Side-chain substitutions in a minibinder for a Panacea domain protein

The target was the antitoxin SocA-like Panacea domain-containing protein from Campylobacterales.

Target sequence: MKALDVAKYFLFLARSKEAGDTLSNLKIQKMLYYAQGYMLAIFEKPLFDDRIEAWTHGPVVKAVYEQFKKYGSNSISFDELEDFDTDCIANNKDAHELLVLIFDKYGSMGAWELREKTHEEYPWKSSHVASLGNEITQDTIATFFKEENKKEALRLKELQKNDMEINELWP

Starting binder sequence: SSPYTDEQAQAILQEWKEANVEYQGGFKKEVASKPSDLSEDEQYAKMRASVLGTFREFAEANGLEGLYPEFEQFIDDMIAAR

Structure prediction before any mutation:
């Protein structure tokens, strides 16, 4: 699927919460990065094929950044959902469950917190010095998130076996 | 020994400045709206250190260390104007 569709799905989840949850361009970029990382770690396939680049303030998908840069640092308008068909993601059980987990964990964190977290992690840290907008490759992302997610991969697998609530398994 | 001309180096510096203008607006909102054990001044001091450290790493890797004083002043001016 495309990263812009994933970004719109996060906006859809935010709208469903009815209040308080606002997503800026910067924050949604970090959520895309973590969603891709855990998709690669847990299911060994990319969530999207879009490049992730190492920008000054962390990982960015350029096409999604360009779509939402008109909002600056403000919340992205839910008008972006006008033509969005949620079924392509909602009917993909693995993607939907992952995106709900990512939204619940990272959606409440500040953009600065997420930026600092990405700056301490090998994928961004190893990629950002070579050039402005240097690619953070899928192999680099997958290697890092496989190491970080051994326990989370086990917990997600146990959730699928035991019908446990997702939020109780994921830290 | 930078691989960049002076014109290219200034363009790079301008891109870094512009990225931080956009970022500061979001950071300011987070400081005002999210609970923290840190004072506003302490939060801005941490942001400053992190932003300048990131620029220093990039500049050192690319032979652009000469740009650091101007970038530091730009960040200080933005913080003072908050």
């Amino acid at each position: 699927m495309k990263a812009l569709d994933v970004a719109k799905y996060f906006l859809f989840l935010a709208r469903s919460k009815e209040a308080g949850d606002t997503l800026s361009n910067l924050k949604i970029q970090k959520m895309l990065y973590y969603a891709q990382g855990y998709m690669l770690a847990i299911f060994e396939k990319p969530l999207f094929d879009d490049r992730i680049e190492a920008w000054t303030h962390g990982p960015v998908v350029k096409a999604v950044y360009e779509q939402f840069k008109k909002y600056g640092s403000n919340s992205i308008s839910f008008d972006e959902l006008e033509d969005f068909d949620t079924d392509c993601i909602a009917n993909n059980k693995d993607a939907h469950e992952l995106l709900v987990l990512i939204f619940d964990k990272y959606g409440s964190m500040g953009a600065w917190e997420l930026r600092e977290k990405t700056h301490e992690e090998y994928p961004w840290k190893s990629s950002h010095v070579a050039s402005l907008g240097n690619e953070i490759t899928q192999d680099t992302i997958a290697t890092f998130f496989k190491e970080e997610n051994k326990k989370e991969a086990l917990r997600l697998k146990e959730l699928q076996k035991n019908d446990m609530e997702i939020n109780e398994l994921w830290p | 020994s930078s691989p960049y001309t002076d014109e290219q180096a200034q363009a790079i510096l301008q891109e870094w400045k512009e990225a931080n203008v956009e970022y500061q607006g979001g950071f300011k909102k987070e400081v005002a709206s999210k609970p923290s054990d840190l004072s506003e001044d302490e939060q801005y001091a941490k942001m400053r250190a992190s932003v300048l450290g990131t620029f220093r790493e990039f500049a050192e890797a690319n032979g652009l260390e000469g740009l650091y004083p101007e970038f530091e002043q730009f960040i200080d001016d933005m913080i003072a104007a908050r």

All structures and binding outcomes described here were predicted by computation, not measured.

In step 1, the predicted outcome of N20T+Y23I+K29L+S50G was a large loss of binding, with no reliable placement of the binder. In the starting design, the initial template, Y23 lay against target L26, H57, W112 and R115. N20 hydrogen-bonded to target H57, K29 to target N74, and S50 to target R115 and E116. Removing so much polar and aromatic surface was a plausible cause, though no single substitution could be blamed.

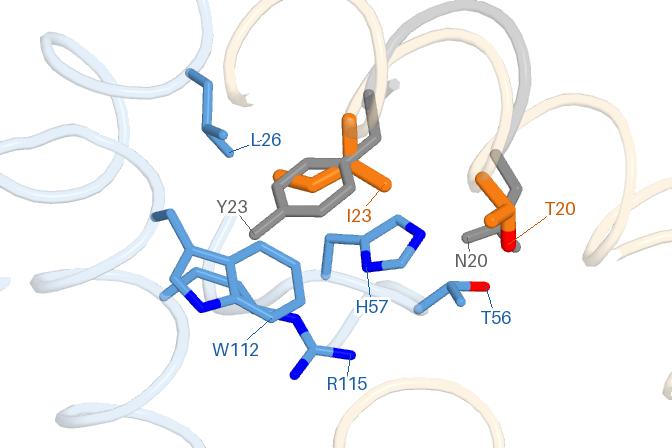
Binder Y23I and N20T near target H57, W112 and R115, with old side chains gray, new ones orange and target residues blue. Dashes in these pictures mark polar contacts in a single prediction; the text goes by what most predictions agree on, which may be fewer bonds.

In step 2, T54P+N62D was predicted to fall far short of the template and gave no dependable complex. T54, in the binder's second helix, had hydrogen-bonded to target H119 and touched W124, while N62 bonded to the backbone of target V129. Proline disrupts helices, and aspartate lacks asparagine's hydrogen-bond donor, so either could have been responsible.

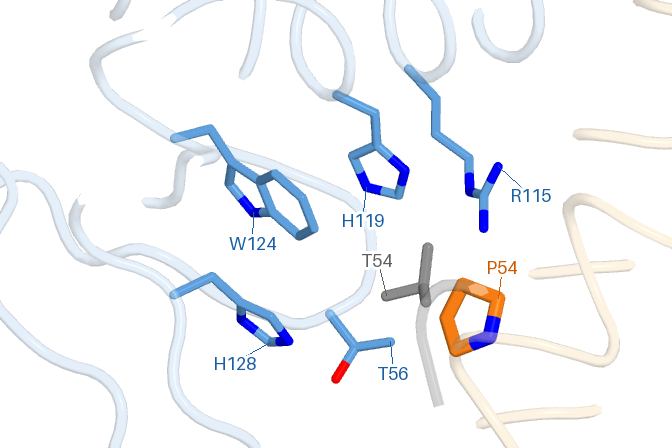
Binder T54P near target H119 and W124.

In step 3, K34I+E57M was predicted to weaken binding greatly, leaving the binder's position uncertain. K34, in a binder loop, had hydrogen-bonded to the backbone of target S108. E57 had formed a salt bridge with target K125 and a hydrogen bond with H128. Neither hydrophobic replacement could reproduce these interactions.

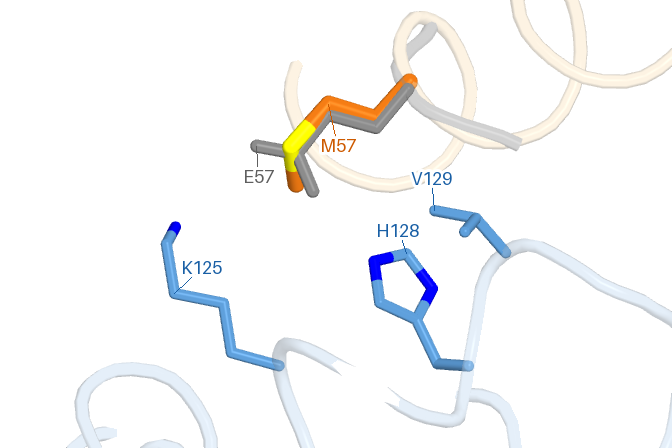
Binder E57M, overlaid on the template's pose, near target K125 and H128.

In step 4, the K34R+M47I+E57K+F58Q change hurt predicted binding severely, and no convincing complex emerged. M47 had rested on target W112, and F58 on target V129, S131 and L132. Glutamine gave up that aromatic cover, while lysine at position 57 would have set a positive charge beside target K125. Both were plausible liabilities.

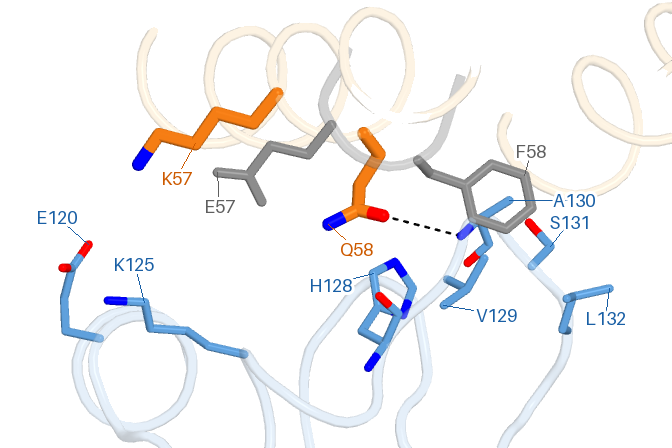
Binder F58Q and E57K near target K125, V129 and L132.

In step 5, the modelled outcome of E22L+Y23F+E30A+K34V was a steep loss, without a trustworthy pose. E22 had hydrogen-bonded to target Y65, and E30 to the backbone of target A111 and W112. Every substitution removed a polar group, suggesting that hydrophobic contact alone was insufficient here.

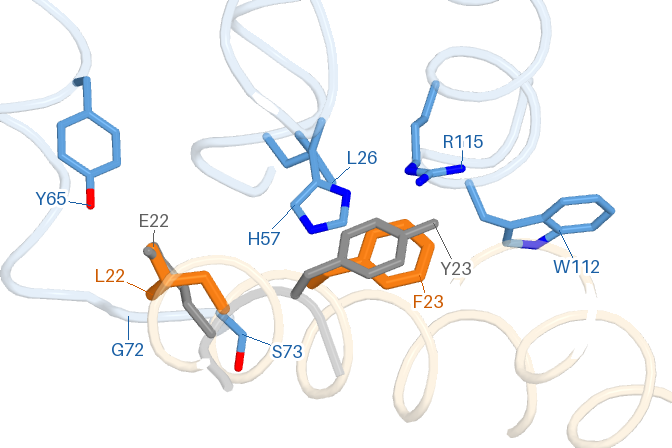
Binder Y23F and E22L near target H57, Y65 and W112.

In step 6, I12L+M47A+T54D+A61L was predicted to perform far below the template and could not be placed reliably. I12 had touched target L132, and A61 target V129. Alanine at position 47 probably withdrew cover from target W112, aspartate brought a charge to target H119 and W124, and leucine may have crowded target V129. Their effects could not be separated.

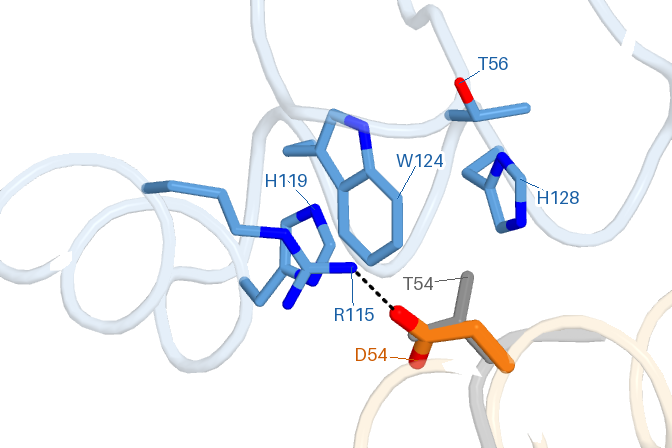
Binder T54D near target H119 and W124.

In step 7, M47F was predicted to leave binding about the same. Phenylalanine rested against target W112 as methionine had, so this second-helix position apparently accepted either large hydrophobic side chain. The template kept methionine.

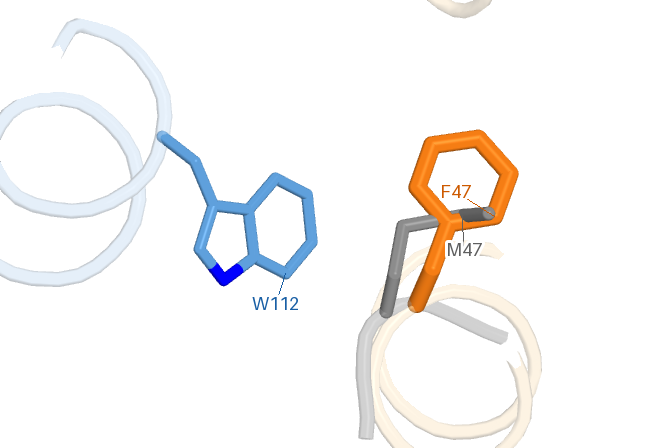
Binder M47F beside target W112.

In step 8, the E30K+S50T change was very damaging to predicted binding, and the pose became uncertain. E30 had accepted hydrogen bonds from the target backbone at A111 and W112, which a lysine side chain cannot do. Threonine kept the hydroxyl of S50, but its extra methyl may have fitted poorly beside target W112.

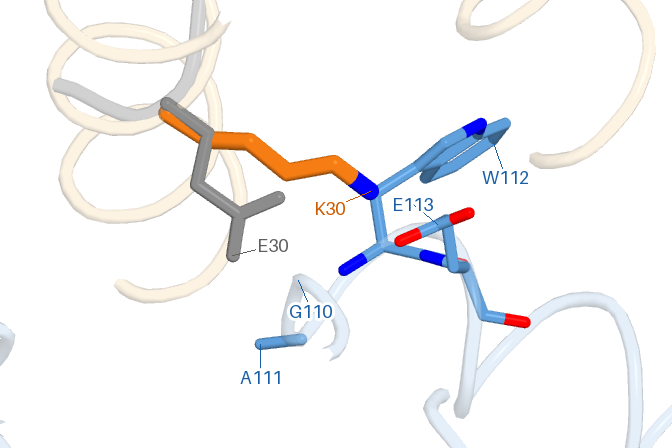
Binder E30K, overlaid on the template's pose, near target A111, W112 and E113.

In step 9, the predicted result of Y23D+N62H was a large loss, with no credible binding arrangement. Aspartate replaced the ring that had lain among target L26, H57, W112 and R115, and the bulkier histidine replaced the asparagine bonded to the backbone of target V129. This pair alone could not show which mattered.

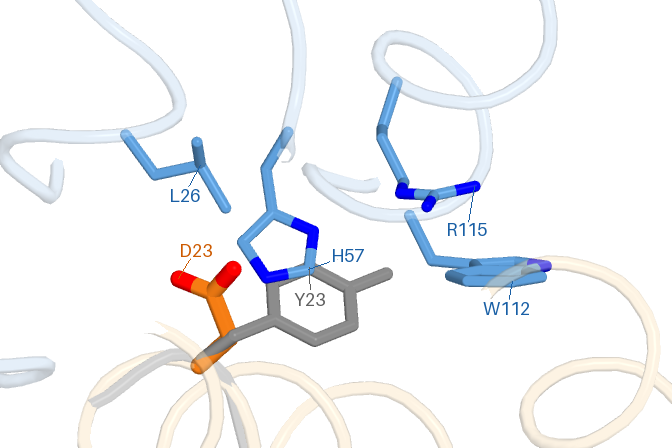
Binder Y23D, overlaid on the template's pose, near target H57, W112 and R115.

In step 10, Y23D+K29R was predicted to outperform the template, and it became the new one. D23 gave up tyrosine's contact with target L26 but stayed against W112, hydrogen-bonded to H57 and formed a salt bridge with R115. R29 bonded to target S73, including its backbone, where lysine had reached N74. Binder E22 gained contact with target L26 and H57, while binder N20 lost its bond to target H57.

Charge pairing with target R115 plausibly helped, although the gain belonged to both substitutions together. Since Y23D also appeared in step 9, that loss probably reflected N62H or the absence of K29R.

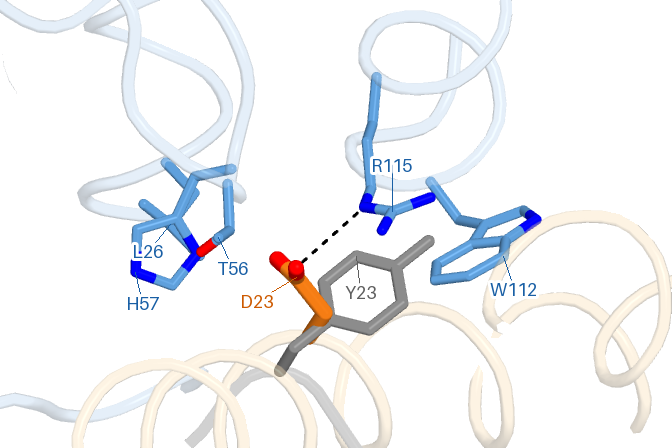
Binder Y23D near target H57, W112 and R115.

In step 11, F58Y was predicted to strengthen binding greatly and was carried forward. In the template, F58 touched target H128 and L132. Tyrosine kept these contacts and also reached target V129 and S131, while neighbouring binder E57 regained its hydrogen bond to target H128. The gain could be assigned to this lone substitution. No hydrogen bond from the new hydroxyl was seen, so a better fit of the ring was the likelier explanation.

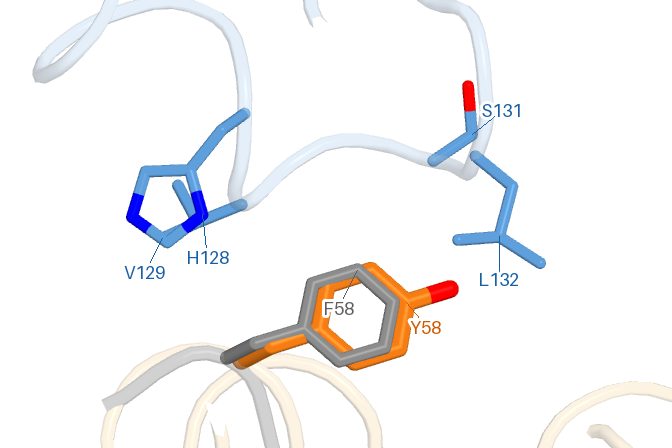
Binder F58Y near target H128, V129, S131 and L132.

In step 12, the F27S+K34F change sharply reduced predicted binding and left no reliable pose. F27, in the binder's first helix, had lain against target W112, and K34 by now formed a salt bridge with target E113. Serine was probably too small to cover the tryptophan, and phenylalanine could not pair with a charge.

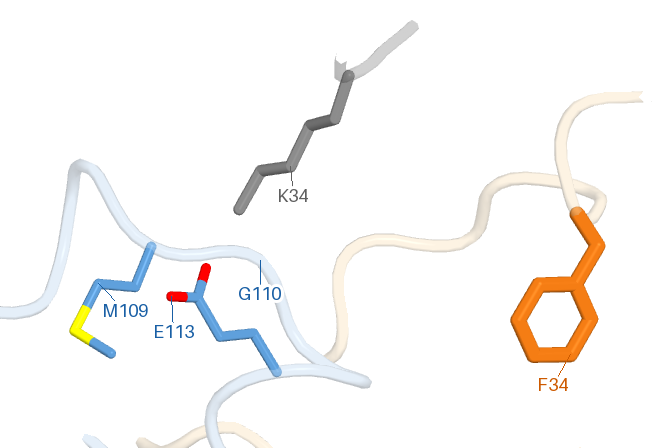
Binder K34F, overlaid on the template's pose, near target E113.

In step 13, the computed outcome of I12S+D23E+F27L+E30Q was a large loss, with the binder's placement unresolved. Serine shortened the side chain touching target L132, and leucine removed a ring from target W112. Glutamate kept the charge of D23, but its length may have misaligned it with target H57 and R115. Glutamine removed the repulsion between binder E30 and target E113, but may have weakened the backbone hydrogen bonds there.

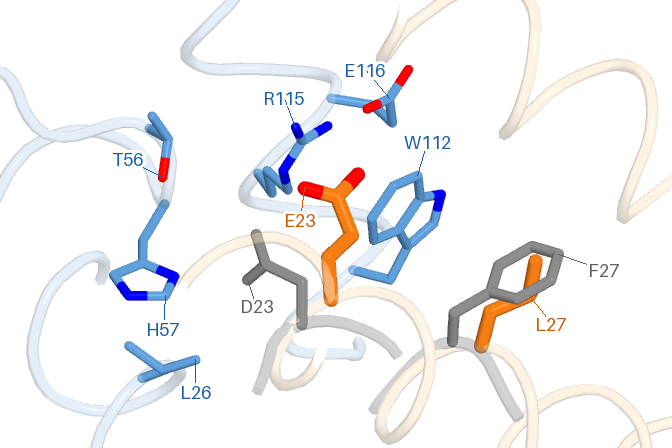
Binder D23E and F27L, overlaid on the template's pose, near target H57, W112 and R115.

In step 14, E22Q+E57V was predicted to do far worse than the template. Q22 kept the hydrogen bonds to target H57 and Y65 but no longer packed against L26 or Y65. V57 touched target V129 instead of bonding to H128, and binder Y58 lost its own contact with target V129. Contacts thus thinned on both binder helices, and either change could have contributed.

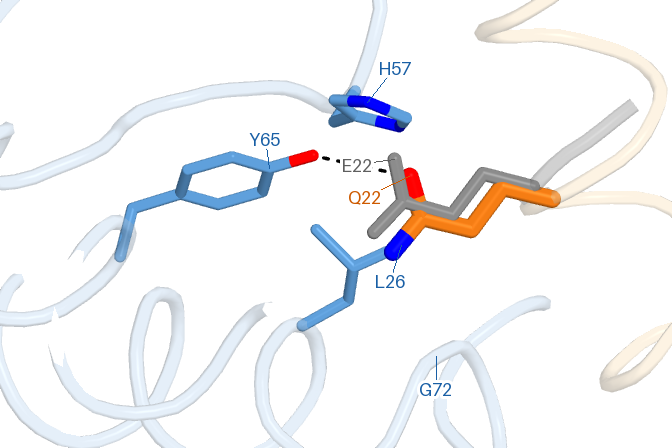
Binder E22Q near target L26, H57 and Y65.

In step 15, W16F+N20Q+G26E+R29K was predicted to strengthen binding, and the set entered the template. F16 kept tryptophan's contacts with target T56 and L132, Q20 remained marginal to the interface, and K29 bonded to the backbone of target S73 as arginine had. Where glycine had made little contact, E26 hydrogen-bonded to target S24 and lay against S73 and A111. Binder T54 also regained its bond to target H119, although binder E30 lost its bond to target A111. Filling the space at position 26 was the most evident explanation, but it was not tested alone.

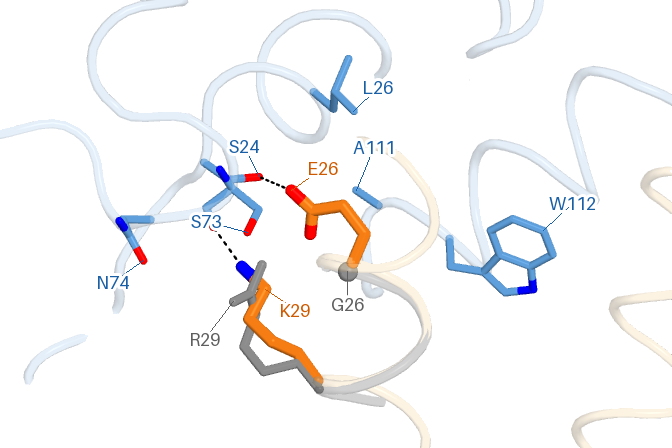
Binder G26E and R29K near target S24, S73 and A111.

In step 16, the F27I+E57V change hurt predicted binding and was not kept. I27 still touched target W112, but V57 only grazed target V129 and gave up the salt bridge to K125 and the hydrogen bond to H128. Binder T54 also lost contact with target W124, and binder A61 with target V129. Every set replacing E57 had fared worse, which suggested a role for its carboxylate, though each included other substitutions.

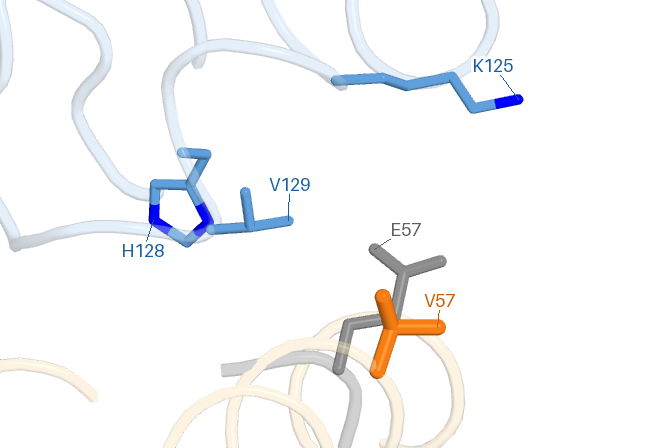
Binder E57V near target K125, H128 and V129.

The best design was therefore the template from step 15, carrying W16F+N20Q+Y23D+G26E+F58Y, with position 29 back to lysine. It was predicted to bind far better than the starting design, with a confidently modelled interface.

Final binder sequence: SSPYTDEQAQAILQEFKEAQVEDQGEFKKEVASKPSDLSEDEQYAKMRASVLGTFREYAEANGLEGLYPEFEQFIDDMIAAR

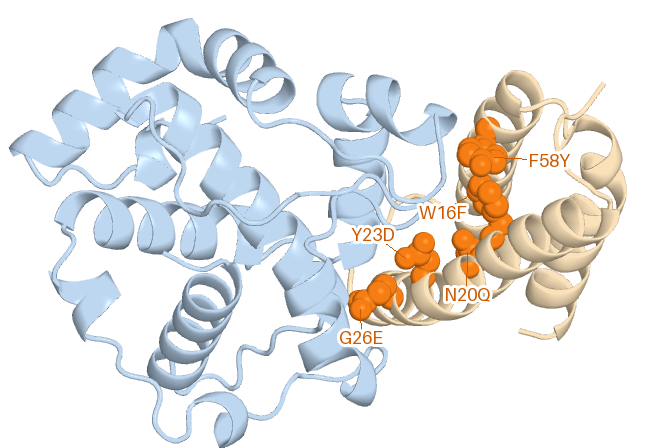
The final complex, with the target pale blue, the binder pale orange and side chains that differ from the start as orange spheres.

Overall, the predictions favored acidic side chains along the binder's first helix: E22 at target H57 and Y65, D23 at target H57 and R115, E26 at target S24, and E30 at the target backbone around E113. Lysine or arginine at position 29 served target S73, and K34 paired with target E113. Target W112 suited large hydrophobic partners, namely F27 and either methionine or phenylalanine at position 47, while I12 and F16 covered target L132.

On the second helix, the best-supported preference was tyrosine at position 58, against target V129, S131 and L132. Around it, the favored designs kept small hydroxyl residues at 50 and 54 for target E116 and H119, glutamate at 57 for target K125 and H128, and alanine at 61 and asparagine at 62 for target V129. The predictions disfavored sets that exchanged polar anchors for hydrophobic groups, reversed the charge at 30 or 57, shrank the cover on target W112 or put proline in a helix, although these warnings all rested on combined substitutions.